# Side-chain replacements in a minibinder against a LytTR family domain

The target was a LytTR family DNA-binding domain-containing protein.

Target sequence: METAEIYYLESHGHKVLIHCKCQDITLRMTIPEALEQLPKRCFASPHKSYLVNMEHIVYATGTTVVLSSGNQLPISRRKRQEFNQSFNAYLGR

Starting binder sequence: MSEREKALVLIKSIIEFLGETSKETYRIIVESGGNLSEGEREEVDFKVNNIIHASKILVEEIKSL

Structure prediction before any mutation:
């Protein structure tokens, strides 16, 4: 699967739901395990339950990431600094 | 929801984001008296980069109408 097809990943217990343009895919894994298998330059975690493809971010506020799919995902206080650093680096490339 | 309606919803969201974020950026600059600390400069740079990126997406959404 090409990474451009992935909007974001969502944690559900021991499974991850991969939200894609055409269909959603469920795999038995964790967010950290998924990040190990994805291009780290393209994905960032705004919340422990989510992994977002920065290619599909329209904008990010202090609390919310808005994707081109129309989805809005939370940015947790714990993840905010690291997420903002990743997204800012992505924007500056 | 139709593709046109989806585009209009996103366009509205982007325009609102651009407006609010521009106001916040200006407020930081004014409150600093033009003497931005390192942290304030980083925040302003992030907001401006985000504005630039969101504006590019706005152009694409308008073209899709």
């Amino acid at each position: 699967m090409e990474t451009a097809e992935i909007y974001y990943l969502e944690s559900h217990g021991h499974k991850v739901l991969i939200h894609c343009k055409c269909q959603d895919i469920t795999l038995r894994m964790t967010i950290p395990e998924a990040l190990e298998q994805l291009p780290k330059r393209c994905f960032a975690s705004p919340h422990k339950s989510y992994l977002v493809n920065m290619e599909h971010i329209v904008y990010a506020t202090g609390t919310t990431v808005v994707l081109s799919s129309g989805n809005q995902l939370p940015i947790s206080r714990r993840k905010r600094q690291e997420f903002n650093q990743s997204f800012n680096a992505y924007l500056g490339r | 929801m139709s593709e046109r309606e989806k585009a209009l919803v996103l366009i509205k969201s982007i325009i609102e984001f651009l407006g609010e974020t521009s106001k916040e950026t200006y407020r930081i600059i004014v409150e600093s008296g033009g003497n931005l600390s390192e942290g304030e400069r980083e925040e302003v740079d992030f907001k401006v980069n985000n504005i630039i990126h969101a504006s590019k997406i706005l152009v694409e959404e308008i073209k899709s109408l």

All structures and effects on binding described here were computed, and should be read as plausible estimates rather than measurements.

## N49->R + H53->N

On a first assessment, N49->R + H53->N, in the binder's second helix, was predicted to help binding. N49 had hydrogen-bonded to target N88 and rested against target L91. The longer arginine kept these contacts and also bonded to the backbone of N88. At position 53, asparagine preserved the histidine's bond to the backbone of target I57 and its contact with L91, while exchanging packing against target V58 for a bond to that residue's backbone.

Better pairing with the target's main chain may have explained the gain, although neither replacement was tested alone. This mutant became the working design.

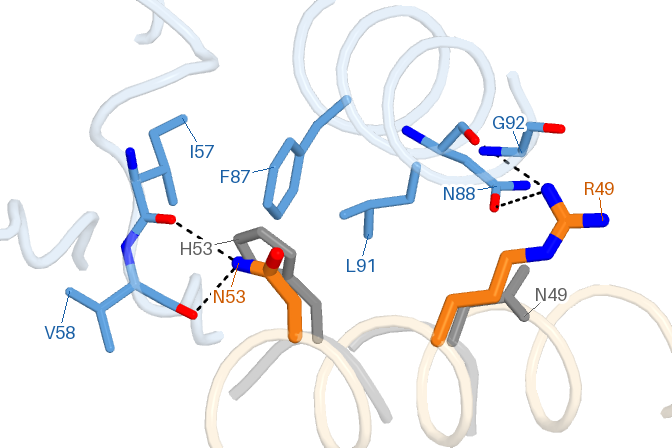
N49->R + H53->N beside target I57, V58, N88 and L91, with old side chains in gray, new ones in orange and target residues in blue. These views use one predicted model apiece and draw its polar contacts as dashes; the text goes by what most predictions agree on, which may be fewer bonds.

## E16->D

Next to the working design, the E16->D mutant was predicted to bind about equally well. Neither acid at this first-helix position made a lasting contact with the target, so shortening the side chain presumably mattered little. Nearby, binder L10 gained contact with target S68, and binder I14 lost contact with target Y59. E16 was retained.

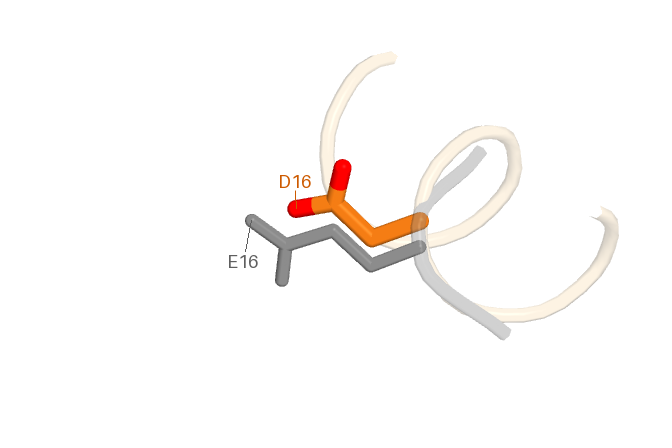
E16->D, with no target residue near enough to be drawn.

## N50->I + N53->T

Predicted binding strength for N50->I + N53->T was far lower than for the working design. Both second-helix asparagines had bonded to the target's backbone, N50 at A60 and N53 at I57 and V58. The mutant could not be placed reliably on the target, leaving its contacts unknown. Isoleucine has no side-chain hydrogen-bonding group and threonine has less reach than asparagine, so either could have disrupted the pairing. The pair was discarded.

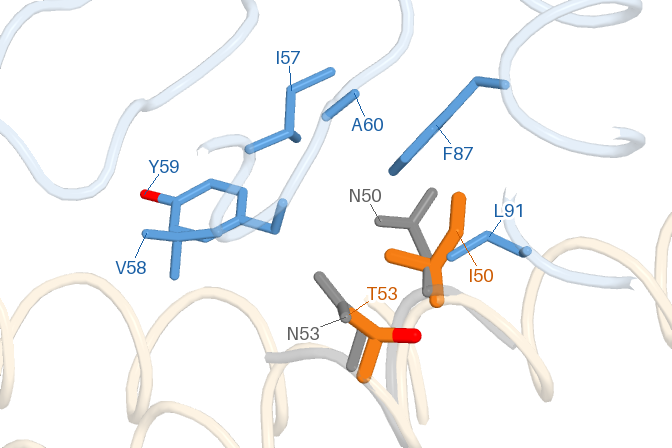
N50->I + N53->T with target I57, V58, Y59, A60, F87 and L91.

## I57->V

Where I57->V was made in the binder's second helix, the modelled affinity climbed. Valine, smaller by a methylene group, lay against target V58 just as isoleucine had, while binder L10 shifted its contact from target V58 to S68. The smaller side chain may have let the helices settle more comfortably around V58, but the contacts offered no clear explanation. The replacement was carried forward.

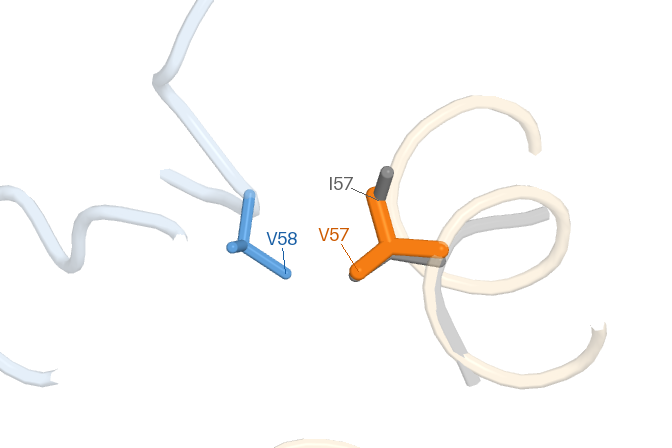
Binder I57->V beside target V58.

## N50->Q

For binding to the target, N50->Q was computed to be beneficial. Glutamine preserved the hydrogen bond from the second helix to the backbone of target A60 and also reached the ring of target F87. Its extra methylene plausibly added packing without sacrificing the amide. Elsewhere, binder R49 gained contact with target G92, while binder F17 lost target T61 and binder A54 lost target Y59. Q50 joined the working design.

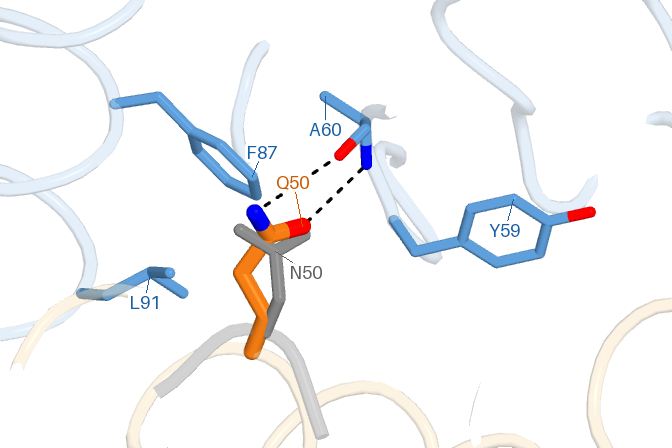
N50->Q among target Y59, A60, F87 and L91.

## F46->H + R49->H

In the prediction, F46->H + R49->H seemed to hurt binding. F46, in the second helix, had covered a helical patch formed by target N84, F87, N88 and L91. The smaller, more polar histidine touched only F87 and N88, although it hydrogen-bonded to the latter. H49 stayed against L91 but lacked the arginine's bonds to N88 and its contact with G92. Reduced coverage of this target helix was a likely cause, with each replacement's share unresolved. Neither was kept.

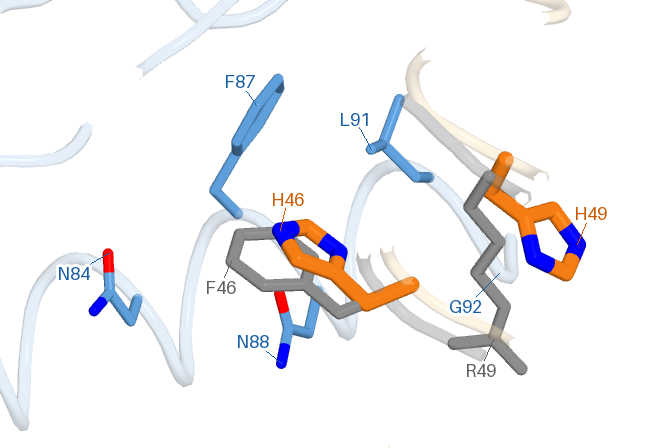
F46->H + R49->H facing target N84, F87, N88, L91 and G92.

## I14->T + F17->K

Compared with the working design, the I14->T + F17->K mutant was expected to bind far worse. These first-helix positions kept their partners, 14 against target V58 and 17 against target Y59, and binder L10 even regained V58. The pattern of contacts therefore did not explain the loss. One possibility was that a polar threonine and a charged lysine made poorer covers for a valine and an aromatic ring than the hydrophobic originals had. I14 and F17 stayed.

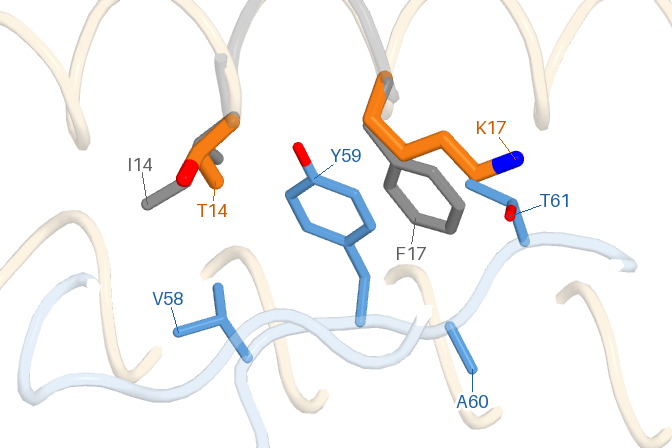
I14->T + F17->K alongside target V58, Y59, A60 and T61.

## S13->Y + V57->Y

Computed binding strength for S13->Y + V57->Y was about level with that of the working design. In the first helix, S13 had only grazed target Y59, whereas Y13 rested against it. In the second, Y57 kept the contact with target V58, reached target S68 and hydrogen-bonded to the backbone of target E55. There was apparently room for both rings, but the added contacts brought no net advantage, and opposing effects could not be excluded. The working design was unchanged.

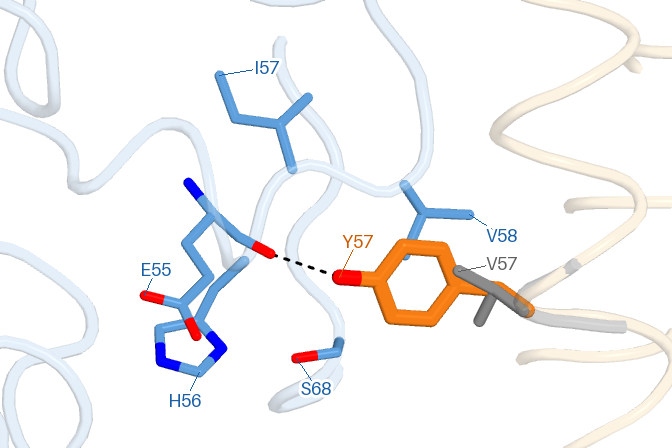
Binder V57->Y near target E55, H56, I57, V58 and S68.

## A54->F

With A54->F, the predicted affinity fell steeply. The second-helix alanine had made only glancing contact with target V58, and no dependable bound arrangement emerged for the mutant. A phenyl ring probably could not fit where a methyl group had sat, suggesting that a residue with little contact could still be tightly restricted in size. A54 was retained.

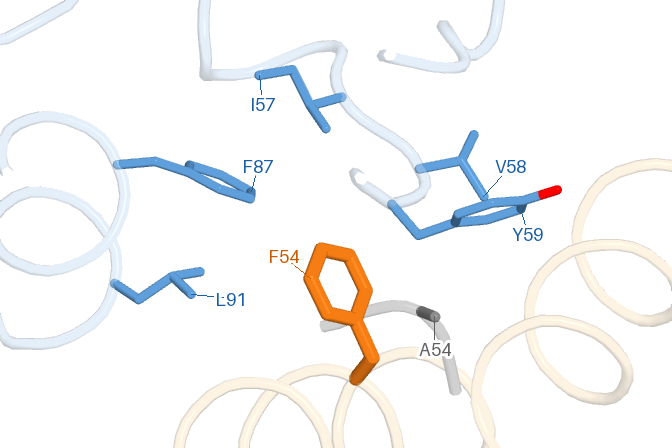
A54->F with target I57, V58, Y59, F87 and L91.

## I14->A + R49->I

For modelled binding, I14->A + R49->I was strongly detrimental. Alanine merely brushed target V58 and Y59, where I14 had lain against V58. Isoleucine at 49 maintained the nonpolar contact with target L91 but could not form the arginine's hydrogen bonds to N88, and it no longer reached G92. Both binder helices thus gave up interactions, and the damage could not be assigned to either alone. The mutant was set aside.

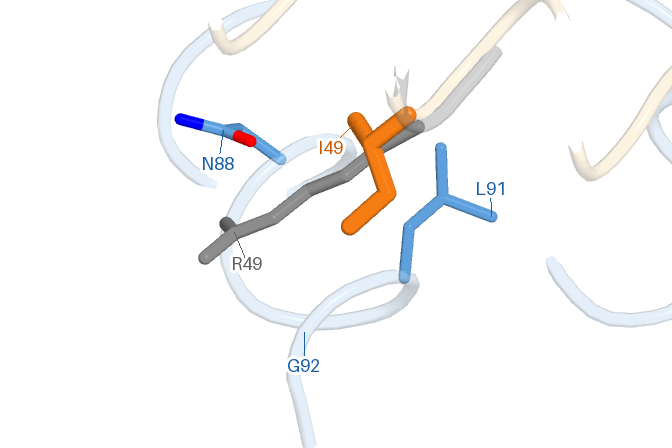
R49->I beside target N88, L91 and G92.

## F46->N

The single replacement F46->N was predicted to hurt binding severely. Of the target patch that phenylalanine had covered, asparagine touched only N88, leaving N84, F87 and L91. Binder R49, one helical turn away, also lost its hydrogen bonds to target N88. The ring therefore appeared both to supply a broad packing surface and to support the neighbouring polar contacts. F46 was kept.

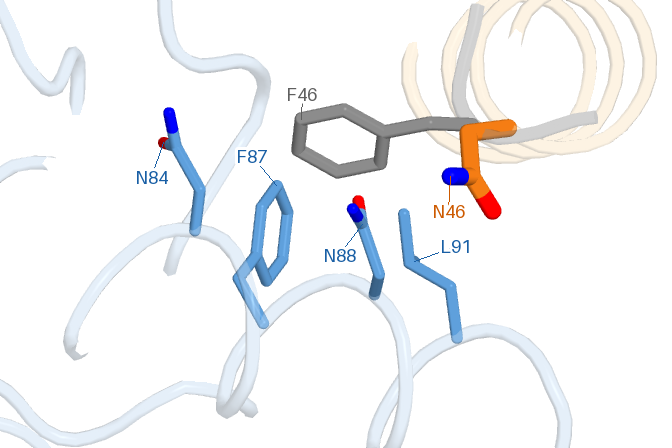
F46->N opposite target N84, F87, N88 and L91.

## L10->S

Set against the working design, the L10->S mutant bound worse in the prediction. Leucine had reached from the first helix to S68 in a target loop, whereas serine found no consistent partner. A new contact between binder Q50 and target L91 evidently did not compensate. Lost reach, lost hydrophobic surface or both could have been responsible, and the replacement was dropped.

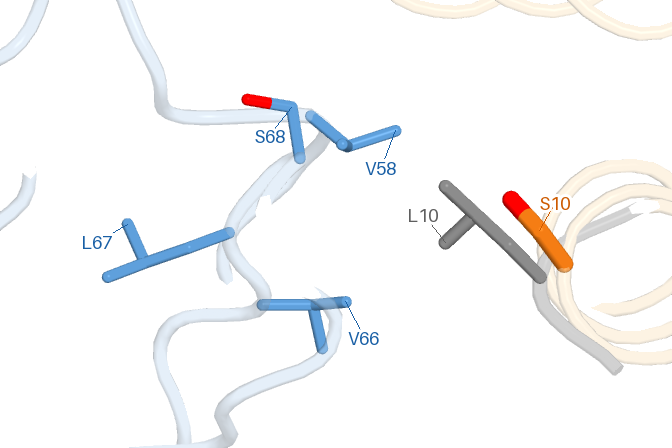
L10->S near target V58, V66, L67 and S68.

## L10->V

Expected binding strength for L10->V was lower than for the working design. Valine was nonpolar, yet like serine it failed to maintain the contact with target S68. Together the two mutants suggested that hydrophobic character was insufficient without leucine's length, although leucine's greater preference for helices may also have contributed. L10 remained.

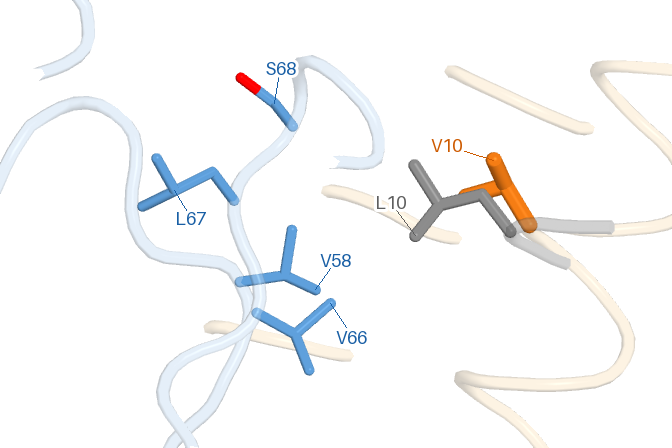
L10->V with target V58, V66, L67 and S68.

## I14->D

Where I14->D was made, the computed affinity declined. Aspartate only skimmed target V58 and Y59, in place of the isoleucine's packing against V58, and binder L10 lost its contact with target S68. A short, charged side chain that is costly to strip of water was presumably a poor match for this nonpolar part of the target strand. It was not adopted.

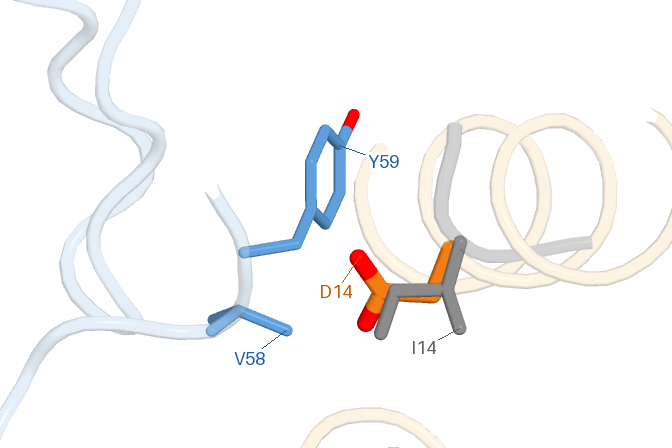
I14->D beside target V58 and Y59.

## F46->Y

For predicted binding, F46->Y was essentially neutral. Tyrosine covered target N84, F87, N88 and L91 as phenylalanine had, and added a hydrogen bond to N84. The shared six-membered ring seemed to be what counted, while the new bond may only have repaid the cost of taking its partners away from water. The working design kept phenylalanine.

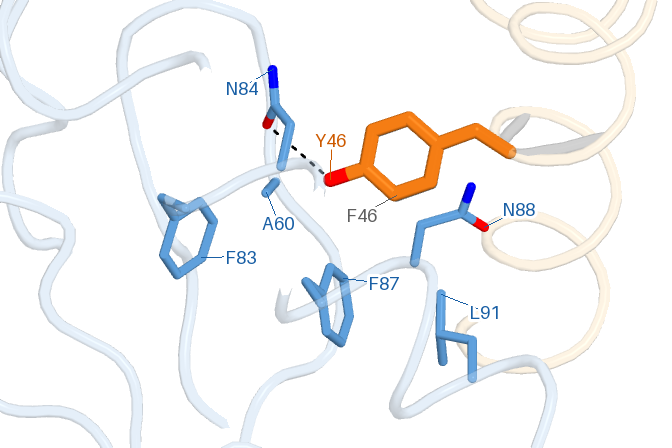
F46->Y among target A60, F83, N84, F87, N88 and L91.

## F46->V

As modelled, F46->V seemed to hurt binding badly. Valine touched only target N88, and binder R49 again lost its hydrogen bonds to that residue. R49 bonded instead to the backbone of target L91, which binder Q50 also contacted, without rescuing the mutant. Since nonpolar valine fared much like polar asparagine, position 46 appeared to need the breadth of a ring. Valine was rejected.

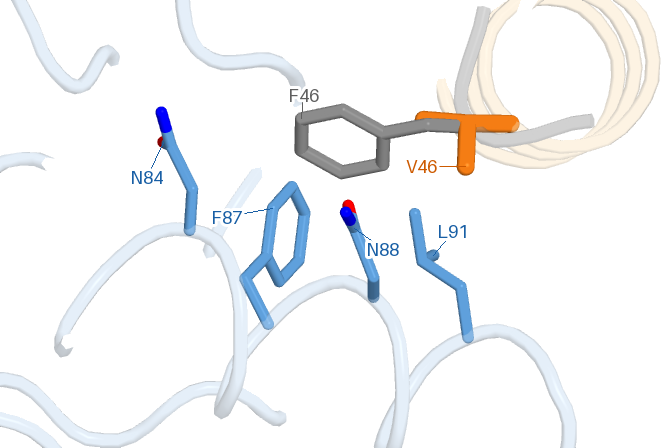
F46->V facing target N84, F87, N88 and L91.

## Q50->R

Relative to the working design, the Q50->R mutant was predicted to bind far worse. Arginine retained the bond to the backbone of target A60 and the contact with F87, and added a hydrogen bond to target N84. The losses fell on its binder neighbours: F46 parted from target F87, and R49 lost its bonds to target N88. The longer, charged side chain probably disturbed interactions worth more than the one it added. Q50 stayed.

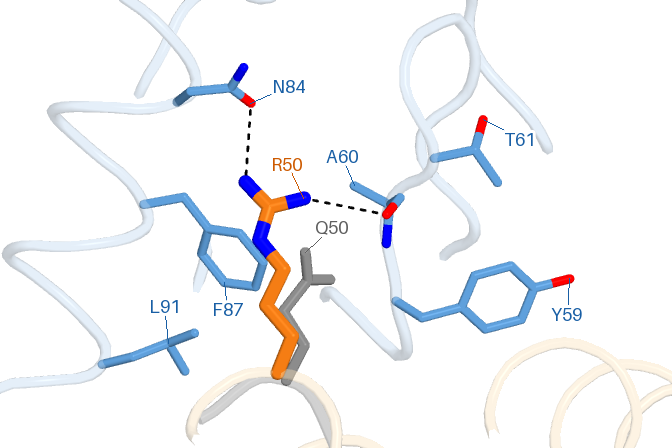
Q50->R with target Y59, A60, T61, N84, F87 and L91.

## A54->L

Modelled binding strength for A54->L was far below that of the working design. Leucine pressed against target V58 and Y59, where alanine had scarcely met V58, and the surrounding contacts shifted. Binder L10 moved from target S68 to V58, and binder F17 gained target A60 and T61. Meanwhile, binder R49 lost a hydrogen bond to target N88, and binder N53 lost its bond to the backbone of target I57. As suspected for phenylalanine, bulk here seemed to prevent the binder from seating as before. The replacement was not kept.

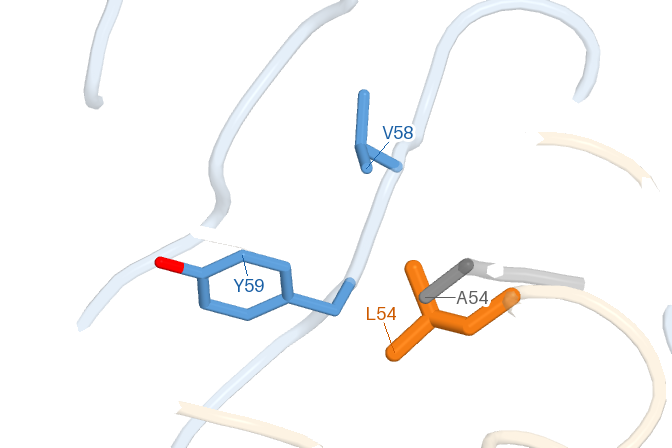
A54->L beside target V58 and Y59.

## The resulting design

The best design overall carried N49->R + N50->Q + H53->N + I57->V, all in the second helix. It was predicted to bind far better than the starting design, and its interface was modelled with confidence.

Final binder sequence: MSEREKALVLIKSIIEFLGETSKETYRIIVESGGNLSEGEREEVDFKVRQIINASKVLVEEIKSL

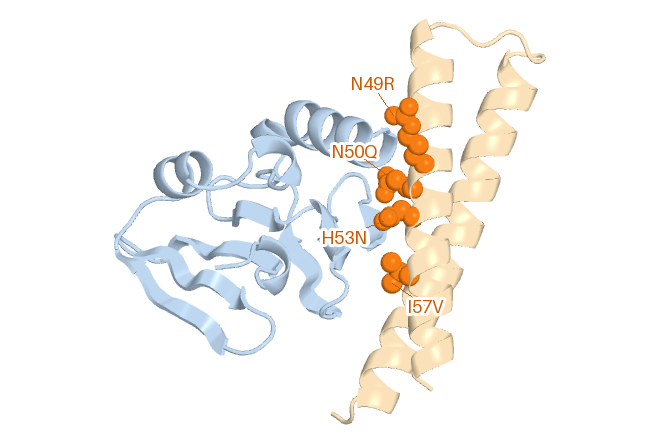
The whole final complex, with the target in pale blue, the binder in pale orange and the side chains that differ from the start as orange spheres.

## What the predictions favored

Against the target helix bearing N84, F87, N88 and L91, the predictions favored a six-membered aromatic ring at binder position 46, either phenylalanine or tyrosine. Beside it they favored polar side chains able to reach the target's backbone: arginine at 49 for N88, glutamine at 50 for A60, and asparagine at 53 for I57 and V58. Glutamine's advantage was shown on its own, whereas the evidence for 49 and 53 came only from paired replacements.

Around target V58, Y59 and S68, the preferred binder residues were hydrophobic: leucine at 10, isoleucine at 14, valine over isoleucine at 57 and, on paired evidence only, phenylalanine at 17. Aspartate at 16 was tolerated, as were tyrosines introduced together at 13 and 57.

The changes to avoid in the binder were bulk in place of alanine at 54, small side chains at 46, arginine at 50, shorter residues at 10, an acid at 14 and the joint removal of the amides at 50 and 53. Added contacts were no guarantee of better predicted binding, particularly when they came at the expense of the aromatic packing and hydrogen bonds already in place.